The target is the twitching motility protein PilT from Rickettsiales.

Target sequence: MKAVFDTNILIDYLSGNLLTYKELKLYKNPQISIITKMEILVGASKDNQEMIREFLDNFTIINLNEEIAEVTVGIRKEHKIKLPDAIIWATAKYSNSLLITRNTKDFPAQAPDIKIPYNI

Starting nanobody, numbered sequentially along the chain: EVQLVESGGGVVQPGRSLRLSCAASGFPVSFDYMHWVRQAPGKGLEWIGNISPRGTTNYNPSLKSLVTISRDDSTNTLYLQMNSLRAEDTAIYYCARSRVSFDDELGRGLDYWGKGTLVTVSS

Predicted complex (target, then binder):
Amino acid sequence: MKAVFDTNILIDYLSGNLLTYKELKLYKNPQISIITKMEILVGASKDNQEMIREFLDNFTIINLNEEIAEVTVGIRKEHKIKLPDAIIWATAKYSNSLLITRNTKDFPAQAPDIKIPYNI
Amino acid sequence: EVQLVESGGGVVQPGRSLRLSCAASGFPVSFDYMHWVRQAPGKGLEWIGNISPRGTTNYNPSLKSLVTISRDDSTNTLYLQMNSLRAEDTAIYYCARSRVSFDDELGRGLDYWGKGTLVTVSS
């Protein structure tokens, strides 16, 4: 089973949430969108940037490409979700993966490819 | 629960080698910095070295030629290889974690420690 992790899941780990590990260990090759890497690094301080980059290397980082861009456009037109979230979901679709997220407000709750791993 | 359990200690003759293990649970050992620290009888703590998430090792300069830190991510286990052991290497050996975190102060401290394993080097 393959998974793309949304930004809020990585933030949970970096904030000390132990429930995140239980979800992460279910997948041998966890993946993130390049958008997630950008969002995490924007939130990092100058002093912890290198440590966070080391942590992020545990994930397969999927770059934006033309196919993901096309899927993103379709998602954005079909769902009223912000472009960064649409890119992350499109990345999961491109990778034939579940999207693991806590964002129940922006993503349709009944989509078969979305998993909500825990509540905080 | 985060747990760190050291093993492999015991009595060993001078000049011999010994490999210590640290079995981790509750987090992936590749997500954080993992450290080895020792305490000889009647002495303070001495940092031996660490391994970063990418696998980069850093060592106490006084011990660098005698020790090697490695990690097996598939078994979630940290190792310390010690060579050419001397009587002064007699100590309790601990593994410990420093967590990658948005909080710089939390990321610099050792937040979880094992109970330690005793190594006695005696002739």

All structures and changes in binding described here are computed predictions, not measurements.

## Round 1

Q: Pro28, in the binder's CDR1 loop, rests against target Tyr21. What does Pro28→Phe do?

A: It is predicted to strengthen binding, and this variant becomes the template, the design on which further substitutions are made. Phe28 keeps the contact with Tyr21 and also reaches target Leu24 and Lys25. The larger ring probably buries more of this helix's nonpolar surface.

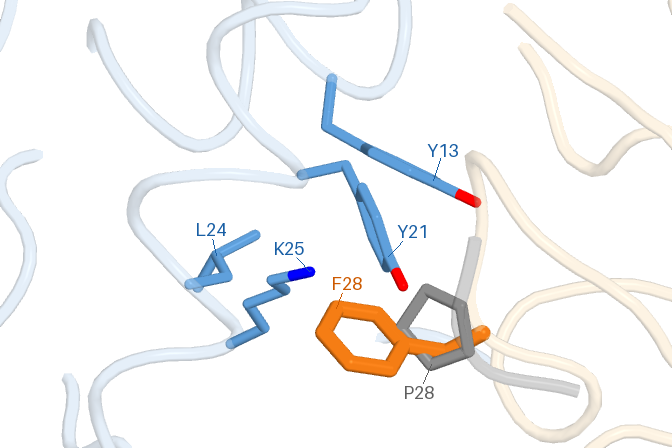
Pro28→Phe near target Tyr13, Tyr21, Leu24 and Lys25, with the old side chain gray, the new one orange and target residues blue. These views use one predicted model apiece and draw its polar contacts as dashes; the text goes by what most predictions agree on, which may be fewer bonds.

## Round 2

Q: Binder Tyr33 in CDR1 lies against target Met51, and Ser52 in CDR2 hydrogen-bonds to target Glu54. How does Tyr33→Arg/Ser52→Thr fare?

A: The pair is predicted to be harmful, so the template stays. Arg33 keeps the Met51 contact and forms a salt bridge with Glu54, which Thr52 only grazes. Binder Arg54 loses its salt bridge and backbone hydrogen bond to Glu54, and binder Ser101 its bond to the backbone of target Leu14. The new charge pair may not repay these losses.

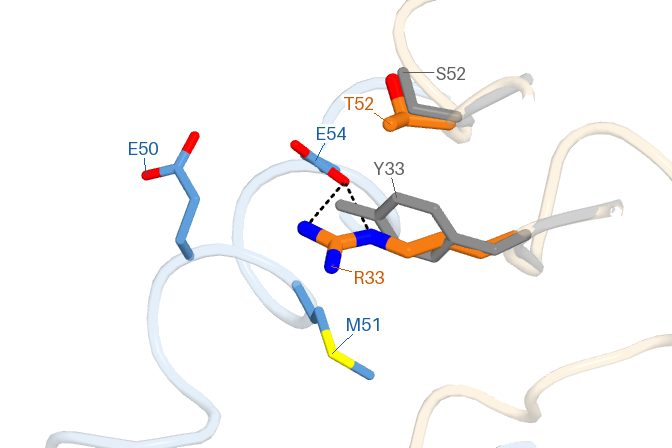
Tyr33→Arg/Ser52→Thr beside target Glu50, Met51 and Glu54.

## Round 3

Q: The template's Phe28 covers target Tyr21, Leu24 and Lys25. What follows from Phe28→Glu?

A: Binding is predicted to weaken greatly, and Phe28 is kept. The variant cannot be placed reliably on the target, so its contacts are unknown. A carboxylate is probably costly to bury where a nonpolar ring fits.

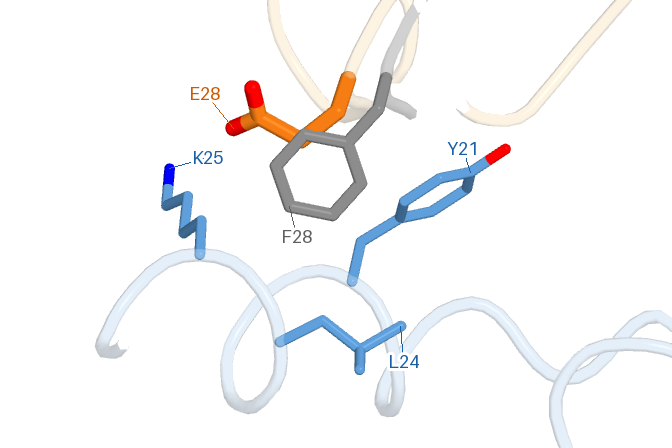
Phe28→Glu with target Tyr21, Leu24 and Lys25.

## Round 4

Q: Binder Ser52 hydrogen-bonds to target Glu54, while Phe102 in CDR3 sits among target Ile11, Leu14, Ile40, Gly43, Ala44 and Ile52. What is the effect of Ser52→Arg/Phe102→Leu?

A: The combination is predicted to be beneficial, and both substitutions enter the template. Arg52 forms salt bridges with target Glu50 and Glu54, although binder Arg54 gives up its own with Glu54. Leu102 still touches Leu14, Ala44 and Ile52 and keeps a backbone hydrogen bond to target Asn48. Target Tyr13 now engages binder Phe28 instead of Asp32 and Arg99, and Arg99 shifts to the backbone of target Leu14. Better charge pairing is a plausible cause, but neither substitution is tested alone.

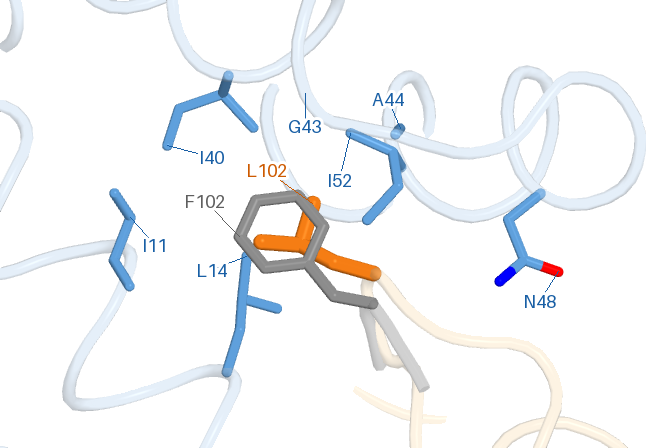
Phe102→Leu among target Ile11, Leu14, Ile40, Ala44 and Ile52.

## Round 5

Q: Asp104 in CDR3 hydrogen-bonds to target Ser45 and Asn48, but lies near the like charge of target Asp47. How does Asp104→Gly turn out?

A: It is predicted to be deleterious and is dropped. Gly104 hardly meets Ser45 or Asn48. Binder Leu102 also loses its backbone bond to Asn48, and binder Arg108 its salt bridge with Asp47. Glycine's flexibility may loosen the loop enough to outweigh any relief from repulsion.

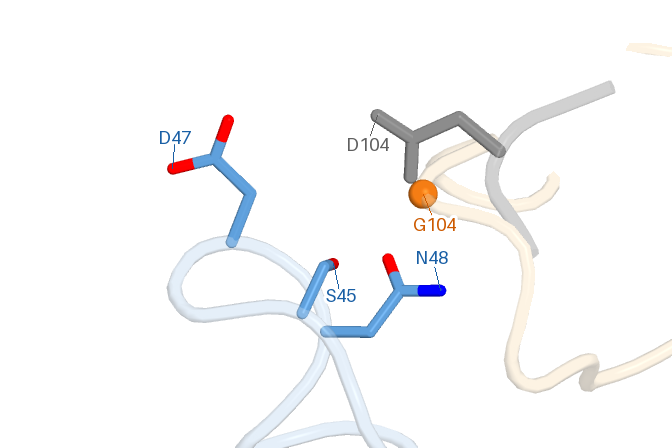
Asp104→Gly beside target Ser45, Asp47 and Asn48.

## Round 6

Q: Gly107 in CDR3 only brushes target Met51. What does Gly107→Ser change?

A: The substitution is predicted to be neutral, and the template is unchanged. Ser107 settles against Met51, and binder Arg99 gains a hydrogen bond to the backbone of target Ser15. There seems to be room for a small side chain, but little reward.

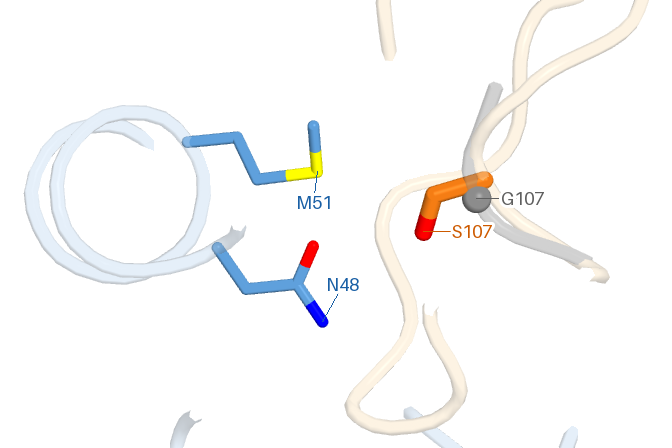
Gly107→Ser near target Asn48 and Met51.

## Round 7

Q: Pro53 in CDR2 leans on target Glu54, and binder Leu102 contacts target Leu14, Ala44 and Ile52. What comes of Pro53→Leu/Leu102→Trp?

A: Together they are predicted to be very harmful, and neither is kept. Leu53 adds a contact with target Phe55. Trp102 leaves Ala44, reaches target Ile11, Ile40 and Gly43, and makes a backbone hydrogen bond with Leu14. Meanwhile binder Phe28 loses its hold on target Tyr13, and binder Arg99 its bond to Leu14. The extra bulk may shift the binder's seating, though the blame cannot be divided.

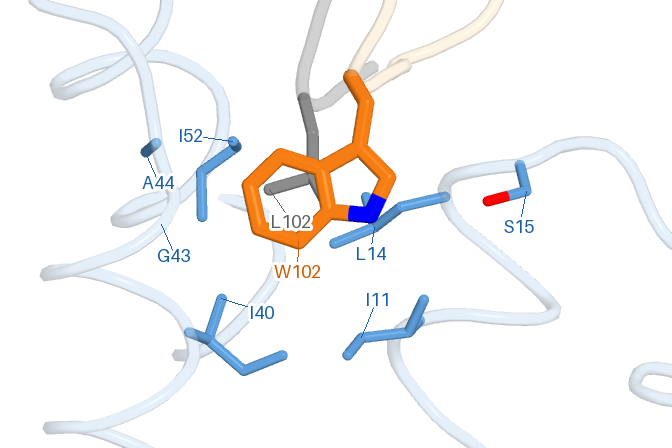
Leu102→Trp among target Ile11, Leu14, Ile40, Gly43 and Ile52.

## Round 8

Q: Arg108 in CDR3 forms a salt bridge with target Asp47 and hydrogen-bonds to its backbone. How does Arg108→Lys compare?

A: It is predicted to be harmless but no improvement, so Arg108 stays. Lys108 has no lasting contact with the target. The link to Asp47 therefore seems to contribute little, as is common for salt bridges exposed to water.

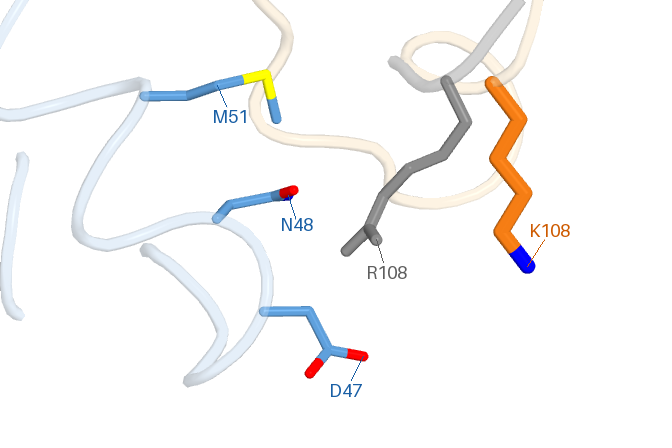
Arg108→Lys with target Asp47, Asn48 and Met51.

## Round 9

Q: Ser30 in CDR1 hydrogen-bonds to target Asn58 through side chain and backbone, and Val100 in CDR3 touches target Met51, Ile52 and Phe55. What does Ser30→Ala/Val100→Ile do?

A: Predicted binding is about the same, and the template stands. Ala30 retains the backbone bond and Ile100 has the same neighbors as valine, while binder Arg108 loses its salt bridge with target Asp47. Unless opposing effects cancel, the serine hydroxyl is dispensable and the extra carbon tolerated.

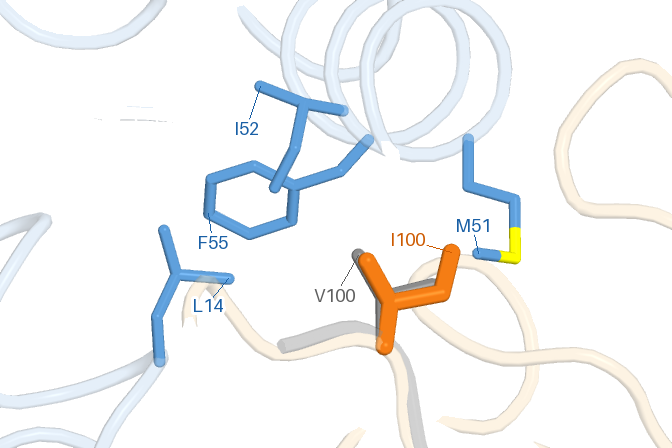
Val100→Ile beside target Leu14, Met51, Ile52 and Phe55.

## Round 10

Q: Arg54 in CDR2 lies along target Glu54 and forms a salt bridge with target Asp57. What happens with Arg54→Tyr?

A: This is predicted to weaken binding sharply and is set aside. Tyr54 touches Asp57 but cannot balance its charge. Binder Phe28 also stops packing against target Tyr13, and binder Arg108 loses its salt bridge. This acidic stretch of helix probably favors a positive partner.

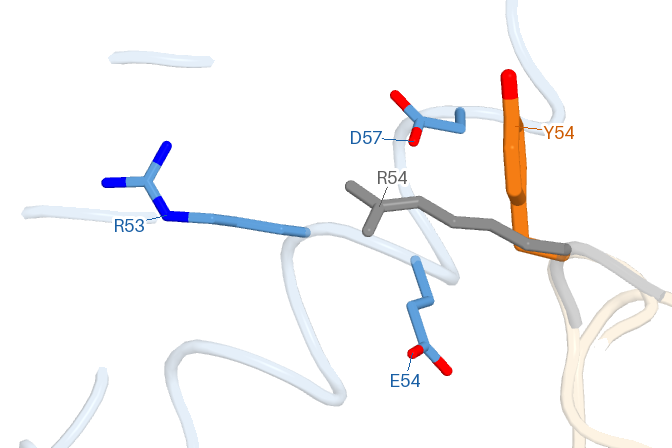
Binder Arg54→Tyr near target Arg53, Glu54 and Asp57.

## Round 11

Q: Binder Phe28 contacts target Tyr13, Tyr21, Leu24 and Lys25, and its backbone hydrogen-bonds to Tyr13. How does Phe28→Met fare?

A: Methionine is predicted to be harmful, so the ring remains. Met28 preserves the backbone bond but packs only against Tyr21. Being nonpolar is apparently not enough, since a slim, flexible chain covers less of this patch than a broad ring.

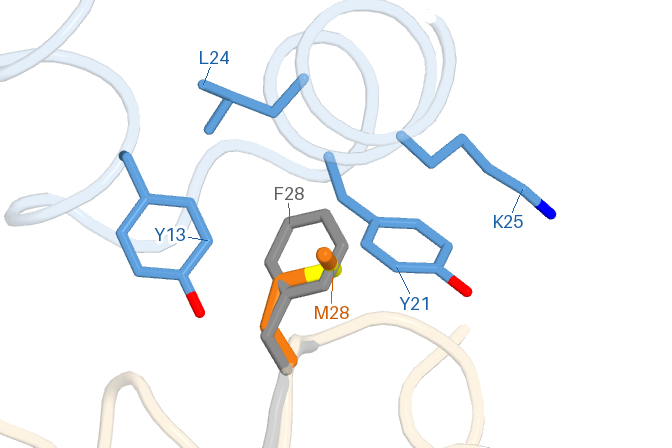
Phe28→Met with target Tyr13, Tyr21, Leu24 and Lys25.

## Round 12

Q: Binder Phe28 spans that same patch, and binder Arg52 pairs with target Glu50 and Glu54. What results from Phe28→Leu/Arg52→Asn?

A: The pair is predicted to be strongly deleterious and is discarded. Leu28 touches only target Tyr21 and lacks the backbone bond to target Tyr13. Asn52 hydrogen-bonds to Glu54, but the salt bridges are gone. Reduced packing and lost charge pairing may both contribute.

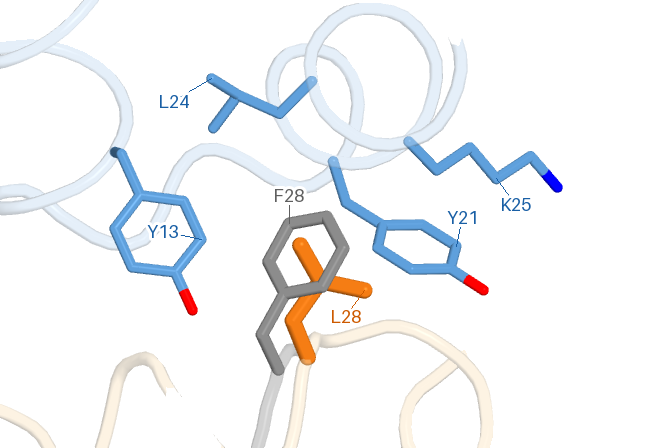
Phe28→Leu beside target Tyr13, Tyr21, Leu24 and Lys25.

## Round 13

Q: Binder Tyr33 rests on target Met51. What is the effect of Tyr33→Phe, which removes its hydroxyl?

A: The effect is predicted to be neutral, and the template keeps tyrosine. Phe33 also lies against Met51, which suggests that the hydroxyl adds little at this interface.

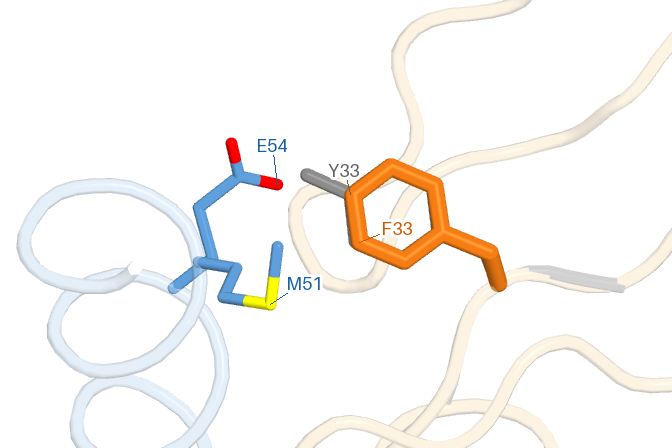
Tyr33→Phe near target Met51 and Glu54.

## Round 14

Q: In CDR3, Arg99 hydrogen-bonds to the backbone of target Leu14, and Arg108 pairs with target Asp47. How does Arg99→Val/Arg108→Tyr turn out?

A: Binding is predicted to be much weaker, so both arginines stay. Val99 only skims target Met51, and Tyr108 scarcely reaches Asp47. Because losing the Asp47 link is tolerated in round 8, the likelier causes are the removal of Arg99 or a poor fit of the new side chains. This round cannot separate them.

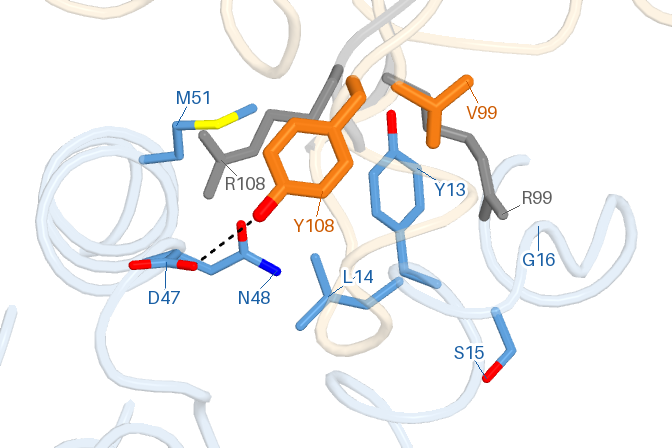
Arg99→Val/Arg108→Tyr with target Leu14, Ser15, Asp47 and Met51.

## Round 15

Q: Phe31 in CDR1 nestles among target Tyr13, Phe55, Asn58 and Phe59. What does Phe31→Glu do?

A: It is predicted to be severely harmful and is not carried forward. No trustworthy bound arrangement emerges for this variant. The likely explanation is that a largely aromatic pocket suits a ring and offers a charged group little compensation for leaving water.

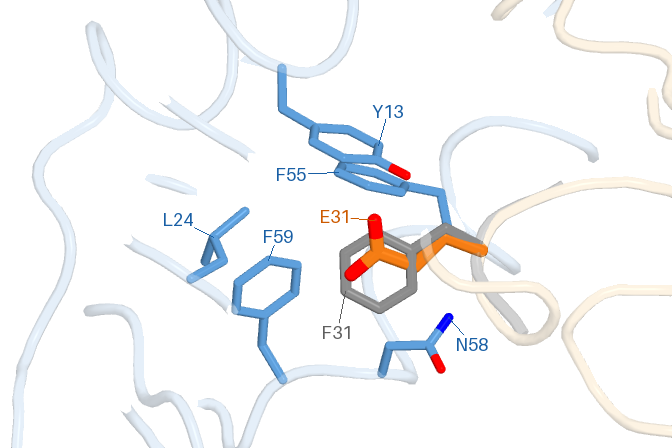
Phe31→Glu, laid onto the template's pose, among target Tyr13, Leu24, Phe55, Asn58 and Phe59.

## Round 16

Q: Binder Phe28 touches target Tyr13, Tyr21, Leu24 and Lys25, while binder Arg52 bridges target Glu50 and Glu54. What follows from Phe28→Ile/Arg52→His?

A: The combination is predicted to be highly deleterious, leaving the template as it is. The modelled complex is too uncertain for contacts to be read. Branched isoleucine may be a poor match for the ring's footprint, and histidine is shorter than arginine and mostly uncharged, so either could be responsible.

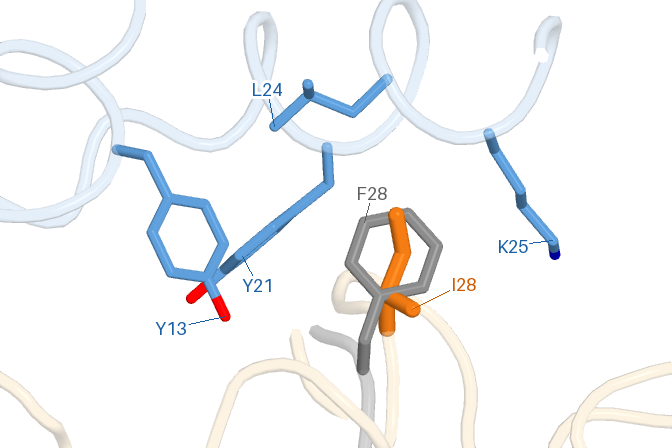
Phe28→Ile with target Tyr13, Tyr21, Leu24 and Lys25.

## Round 17

Q: Binder Asp104 hydrogen-bonds to target Ser45 and Asn48 close to target Asp47, and binder Gly107 grazes target Met51. How does Asp104→Pro/Gly107→Ser compare?

A: The pair is predicted to be helpful and joins the template. Pro104 makes only glancing contact with Ser45 and Asn48, Ser107 lies against Met51, and binder Arg108 loses its salt bridge. Since Ser107 alone is neutral in round 6, the gain probably depends on proline. Like glycine, it removes a negative charge near Asp47, but it should also stiffen the loop, which may explain their different outcomes.

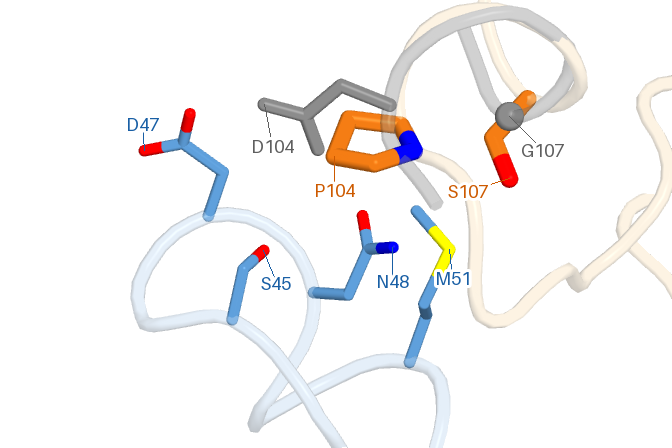
Asp104→Pro/Gly107→Ser beside target Ser45, Asp47, Asn48 and Met51.

## Round 18

Q: Binder Tyr33 still sits against target Met51. What happens with Tyr33→Gln?

A: Glutamine is predicted to strengthen binding and is adopted. Gln33 keeps the contact with Met51, which now also touches binder Arg52 and Pro53 and no longer meets binder Ser107. The slimmer side chain may let CDR2 close around the methionine.

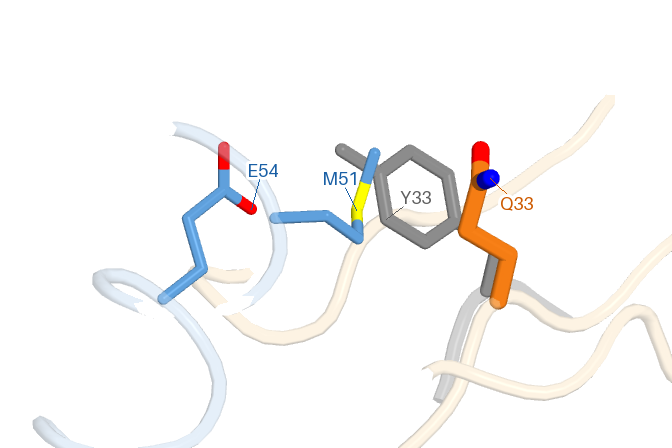
Tyr33→Gln near target Met51 and Glu54.

## What this target wants from a binder

The best design overall carries Pro28→Phe/Tyr33→Gln/Ser52→Arg/Phe102→Leu/Asp104→Pro/Gly107→Ser. It is predicted to bind far better than the starting nanobody, and its interface is modelled with confidence.

Final sequence: EVQLVESGGGVVQPGRSLRLSCAASGFFVSFDQMHWVRQAPGKGLEWIGNIRPRGTTNYNPSLKSLVTISRDDSTNTLYLQMNSLRAEDTAIYYCARSRVSLDPELSRGLDYWGKGTLVTVSS

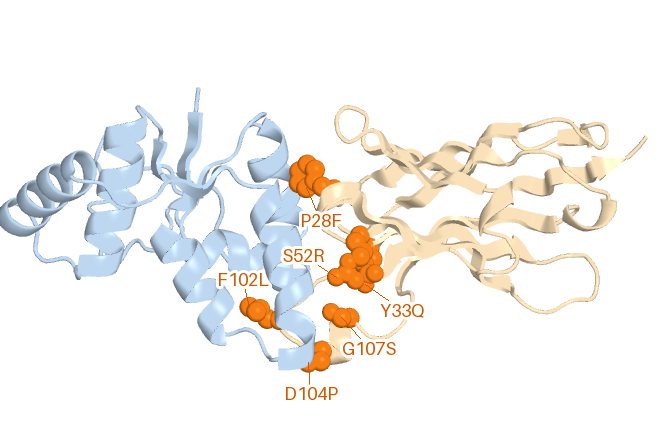
The whole final complex, with the target pale blue, the binder pale orange and the side chains that differ from the start as orange spheres.

In CDR1, the predictions favor phenylalanine at position 28, against target Tyr13, Tyr21, Leu24 and Lys25, and at position 31, against target Tyr13, Phe55 and Phe59. At position 33, beside target Met51, they prefer glutamine to an aromatic ring. In CDR2, they favor arginines at 52 and 54, facing the target's acidic Glu50, Glu54 and Asp57.

In CDR3, the favored design places medium-sized nonpolar side chains at 100 and 102 around target Ile52, with backbone hydrogen bonds from 101 and 102 to target Asn48 and a rigid, uncharged proline at 104. Conservative substitutions at binder positions 30, 100, 107 and 108 appear to be tolerated.

The predictions argue against glutamate at binder position 28 or 31, methionine at 28, tyrosine at 54 and glycine at 104. On evidence from paired substitutions only, they also disfavor arginine at 33 with threonine at 52, an aliphatic residue at 28 with the loss of Arg52, added bulk at 53 and 102, and replacing Arg99 and Arg108 together.